The binder covers a mostly helical face of a bacterial InsO family transposase. The surface takes in a short stretch of strand, and it mixes aromatic and aliphatic side chains with polar and charged ones.

The target sequence is: MPRTIDSRHRLGIAPNLLKRNFQAMMPDTVWLTDISCIPTGEGWLYLSAVEDMAAMEIVGWSMSERLQVSLAVDAMRMALQNRRHPTGLMCHSDRDVQYAGGNYRRLLRAYKARRSMSGKGNCLDNAPMESFFGSLKTELVHRTRFRSRREAKATLFEYIAIFYNQQRHHSSIGNPTPEQARLDMSDAEAA

The starting design is a 63-residue minibinder: QYDHVSPEEAEKKIEEFLSKLEKNGYDVIQFKKIYKDLKAEKNLKGLRTLLKGIHTYTKEVLN

Every structure and outcome here is a computational prediction, and none comes from an assay. Each trial is compared with the working design, the best sequence up to that point.

Binder Ile34, in helix 2, rests against the target's Ala154 and Phe157. Does Ile34→Val hurt binding? Yes, it is predicted to, so isoleucine stays. The variant has no reliable bound structure, but a side chain one carbon shorter probably covers this hydrophobic patch less well.

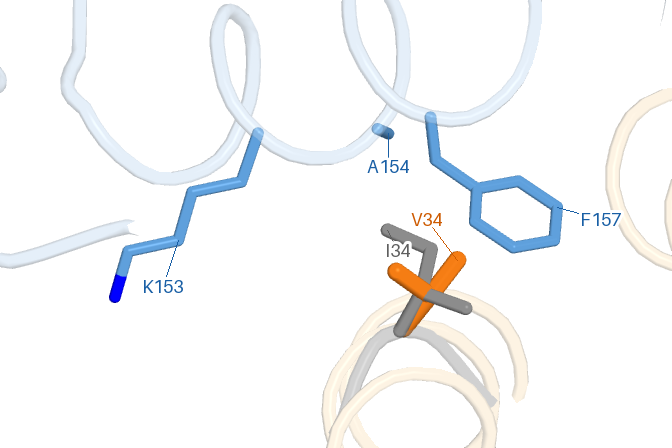
Ile34→Val, with the old side chain in gray, the new one in orange, and target residues Lys153, Ala154 and Phe157 in blue. In every panel, a dashed line is a polar contact in that particular model; some don't hold up in repeat predictions, and the text doesn't count them.

One turn earlier, binder Gln30 lies against the target's Trp61, Ser62 and Met78. Would Gln30→Val tighten or loosen the grip? Loosen it greatly, by prediction, and the change is dropped. The binder can no longer be placed with confidence. Short, branched valine may lack the reach and polar tip that let glutamine fit beside the strand.

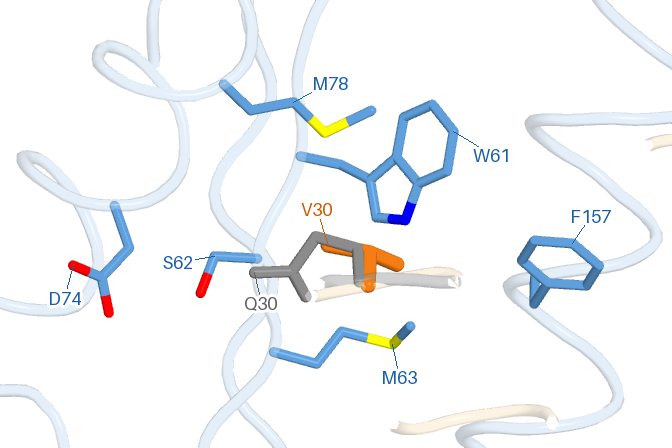
Gln30→Val, laid onto the working design's pose, near target Trp61, Ser62 and Met78.

In helix 3, binder Glu60 forms a salt bridge with the target's Arg182 while pressing against its like-charged Glu179. Any binding penalty from Glu60→Trp? Yes, a large computed penalty, so the working design stands. The variant's contacts are uncertain, but a bulky ring plausibly fits poorly between two charged side chains.

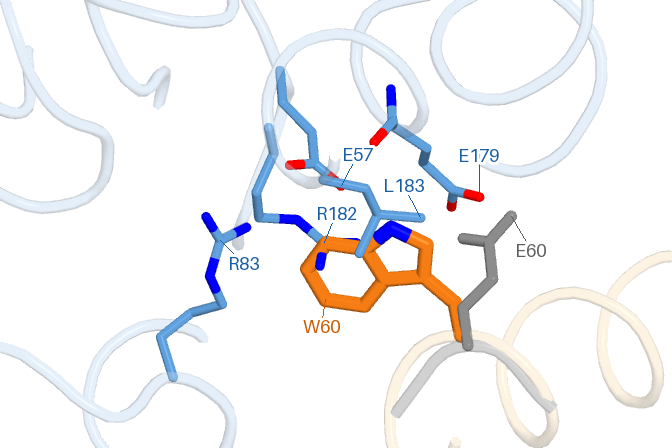
Glu60→Trp, overlaid on the working design's pose, near target Glu179 and Arg182.

Binder Ile34 still sits on target Ala154 and Phe157. Does Ile34→Gly hurt binding? Yes, predicted binding falls steeply, and glycine is rejected. No trustworthy pose remains. Glycine removes the whole side chain and tends to destabilize helices, which may be why it costs more than valine.

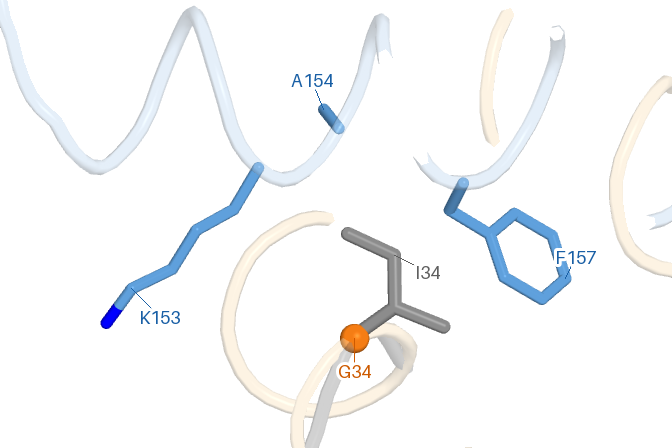
Ile34→Gly, laid onto the working design's pose, with target Lys153, Ala154 and Phe157.

Binder Asp27, in the loop before helix 2, touches the target's Met78 and Gln81, and makes a backbone hydrogen bond to target Asn82. Would Asp27→Leu tighten or loosen the grip? The modelled grip is far looser, so leucine is set aside. No dependable pose emerges, though the nearby amides suggest a site better suited to a compact polar group.

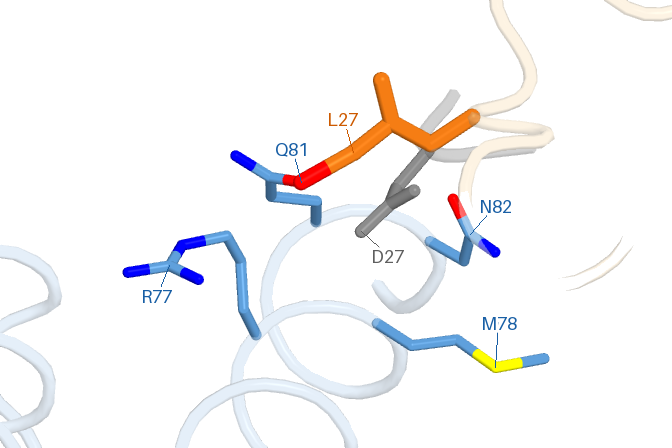
Asp27→Leu beside target Arg77, Met78, Gln81 and Asn82.

Binder Leu51, in helix 3, has no consistent contact with the target. Any binding penalty from Leu51→Val? None is predicted, and no bonus either, so leucine stays. Valine also makes no lasting contact, which probably explains why the swap matters so little.

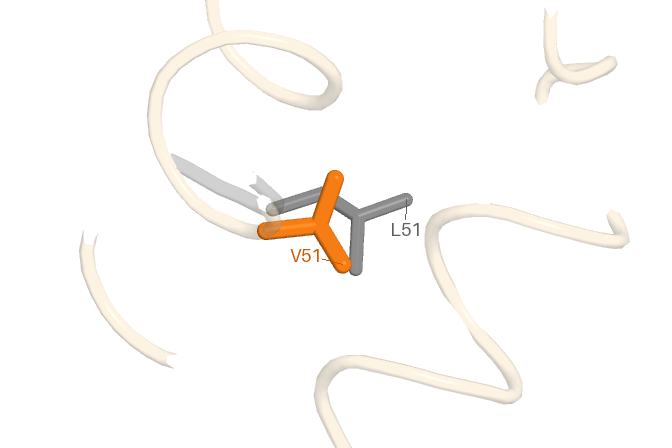
Leu51→Val, with no target residue close enough to be drawn.

Back in the loop, binder Asp27 leans on target Met78 and Gln81. Does Asp27→Asn hurt binding? No, it is predicted to help, and Asn27 joins the working design. Asparagine keeps the packing and the backbone bond to target Asn82, and adds a hydrogen bond to Gln81, while binder Gly25 loses its backbone bond to that residue. Unlike aspartate or leucine, asparagine has a side chain that can donate a hydrogen bond, a likely source of the gain.

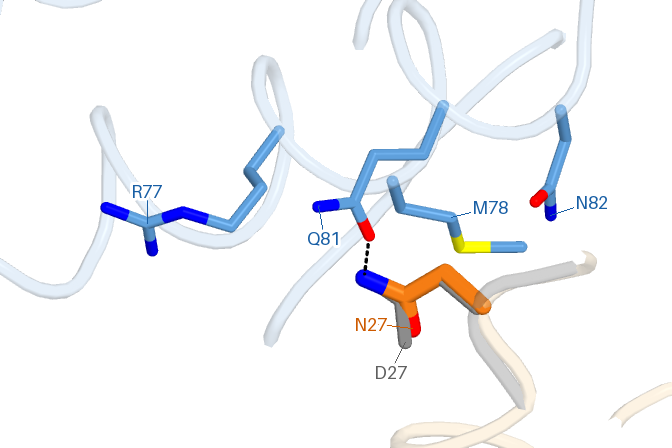
Asp27→Asn beside target Arg77, Met78, Gln81 and Asn82.

Binder Glu60 has both an attractive neighbor on the target, Arg182, and a repulsive one, Glu179. Would Glu60→Ser tighten or loosen the grip? Tighten it, by prediction, and Ser60 is carried forward. Serine gives up the salt bridge but hydrogen-bonds to both target residues. A small, neutral hydroxyl probably relieves the charge repulsion without the crowding expected of tryptophan.

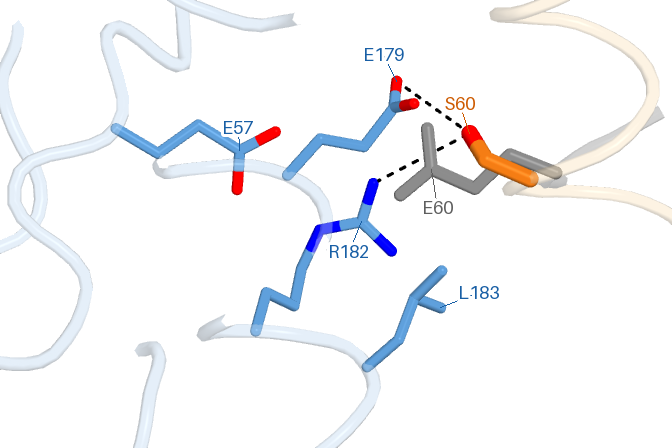
Glu60→Ser with target Glu57, Glu179, Arg182 and Leu183.

Binder Gln30 occupies the spot where the target's strand, at Trp61 and Ser62, meets Met78. Any binding penalty from Gln30→Arg? Yes, a heavy predicted one, and glutamine is retained. The bound arrangement becomes uncertain. With both shorter valine and longer, charged arginine faring badly, the site seems to prefer a neutral polar side chain of medium length.

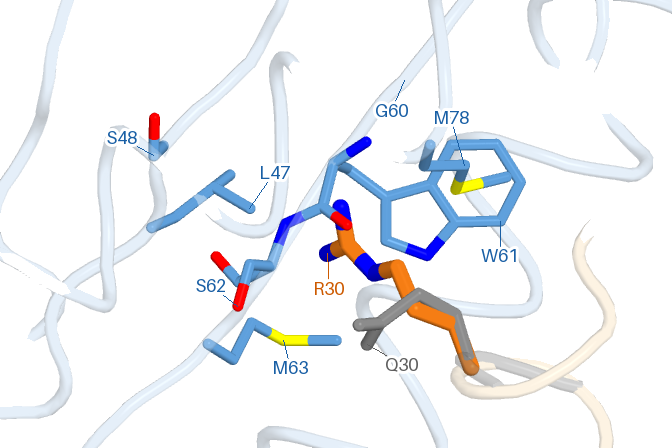
Gln30→Arg, overlaid on the working design's pose, near target Trp61, Ser62, Met63 and Met78.

Binder Asn43, in the loop between helices 2 and 3, makes no persistent contact with the target. Does Asn43→Asp hurt binding? No, computed binding improves greatly, and Asp43 enters the working design. The aspartate lies against target Arg150 and forms a salt bridge with it, while binder Asp37 and Glu41 lose theirs.

Other contacts appear too: binder Lys33 pairs with target Asp74, binder Phe31 reaches target Met78, and binder Ile34 meets target Lys153. A negative charge in the loop may anchor the arginine in a way that lets all of helix 2 settle more favorably.

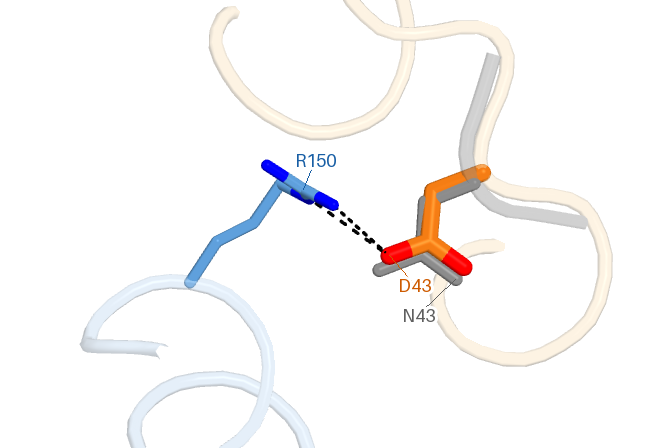
Asn43→Asp near target Arg150, with the previous binder laid onto the variant's pose.

In helix 3, binder Leu50 touches target Phe157. Would Leu50→Val tighten or loosen the grip? Likely neither, by prediction, so leucine remains. Valine contacts both Ala154 and Phe157 on the target. Meanwhile binder Phe31 picks up target Trp61, and binder Ile34 loses Phe157, so the gains and losses may cancel.

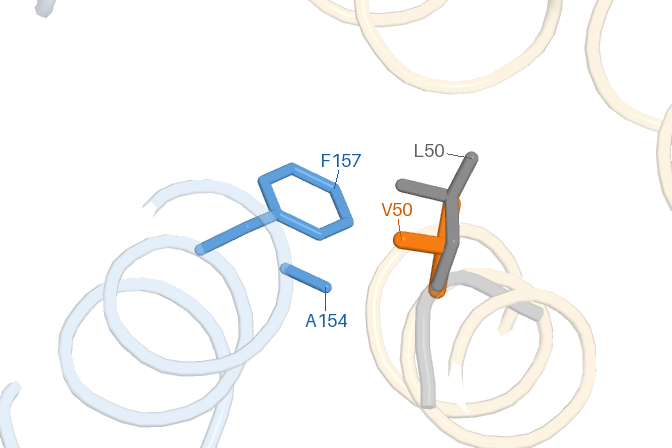
Leu50→Val with target Ala154 and Phe157.

Binder Lys33, in helix 2, forms a salt bridge with target Asp74. Any binding penalty from Lys33→Tyr? Yes, a large modelled penalty, and lysine is kept. Tyrosine finds no stable partner on the target. Binder Gln30 gains hydrogen bonds to the strand, but binder Thr56 and Tyr57 lose their contacts with target Gln166 and Met78, respectively. The missing charge pair and looser helix 3 packing probably outweigh the new bonds.

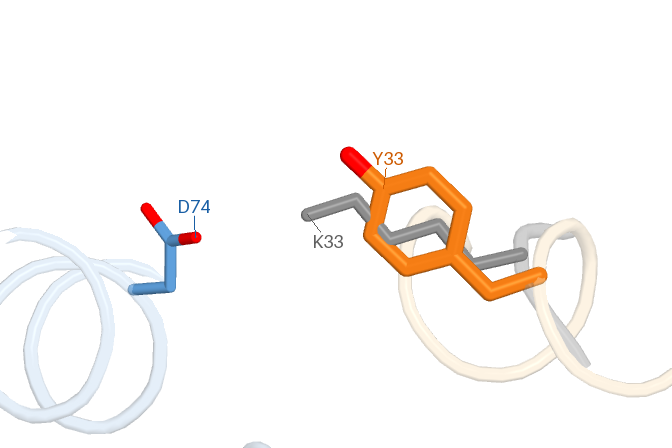
Lys33→Tyr near target Asp74.

Also in helix 2, binder Phe31 nestles against target Met78 and Phe157. Does Phe31→Trp hurt binding? Yes, predicted binding is far weaker, so phenylalanine stays. Tryptophan touches target Phe157 and Ala161, and the binder shifts. Its Asp37 and Glu41 regain their bridges to target Arg150, but its Lys33 parts from target Asp74 and its Ile34 from target Lys153. The larger ring seems to push helix 2 out of its favored position.

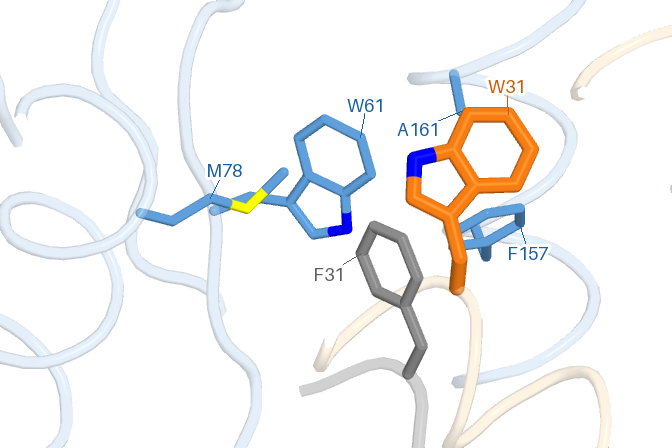
Phe31→Trp among target Trp61, Met78, Phe157 and Ala161.

From its loop, binder Asp43 holds target Arg150 through packing and a salt bridge. Would Asp43→Trp tighten or loosen the grip? The computed grip is much looser, and the change is discarded. Tryptophan lies against target Arg150 and Glu151 but cannot form a salt bridge. Binder Glu41 takes over that pairing, while binder Ile34, Thr49 and Tyr57 each lose some packing. Together with the asparagine result, this suggests that charge matters more here than bulk.

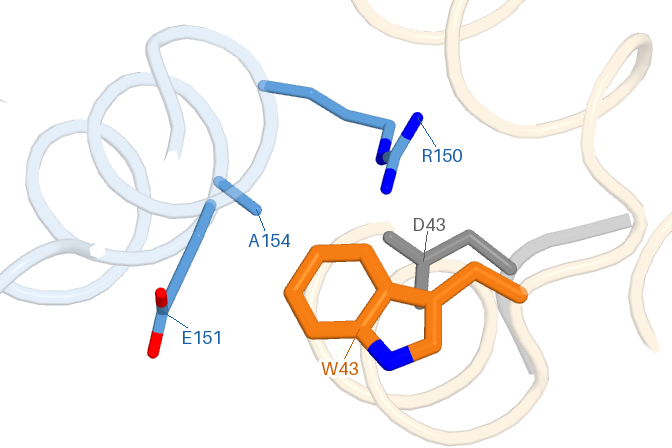
Asp43→Trp with target Arg150, Glu151 and Ala154.

Binder Gly25, in the loop before helix 2, only grazes target Gln81. Any binding penalty from Gly25→His? None is expected, and no bonus either, so glycine stays. Histidine merely brushes target Arg84, and probably sits too far out on the rim to matter.

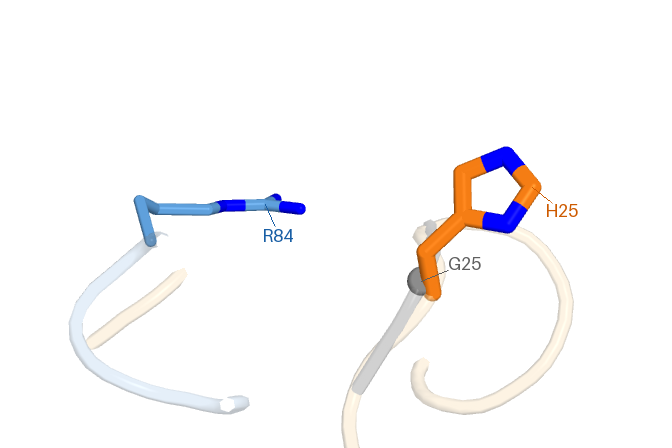
Gly25→His near target Arg84.

The best design overall carries Asp27→Asn + Asn43→Asp + Glu60→Ser. It is predicted to bind far better than the start, with a confidently modelled interface.

Its sequence is: QYDHVSPEEAEKKIEEFLSKLEKNGYNVIQFKKIYKDLKAEKDLKGLRTLLKGIHTYTKSVLN

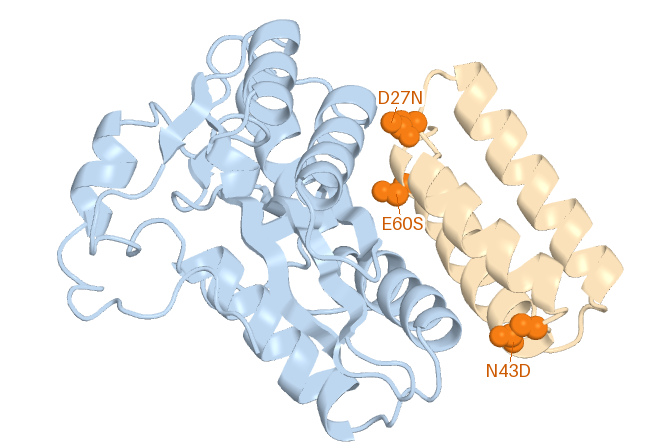
The final complex, with the target in pale blue, the binder in pale orange, and the side chains that differ from the start as orange spheres.

For this target, the predictions favor a closely fitted hydrophobic center over its Phe157 and Met78. Binder position 31 does better with phenylalanine than with the larger tryptophan, and position 34 does better with isoleucine than with the smaller valine or glycine. Valine at 50 or 51, or histidine at 25, makes little difference.

Around that center, they favor matched polar partners: aspartate at binder position 43 for target Arg150, lysine at 33 for target Asp74, asparagine at 27 for target Gln81, glutamine at 30 beside the strand, and a small, neutral serine at 60 near target Glu179. The things to avoid are aromatic rings in place of the salt-bridging residues, a hydrophobic side chain at 27, valine or arginine at 30, and a negative charge facing target Glu179.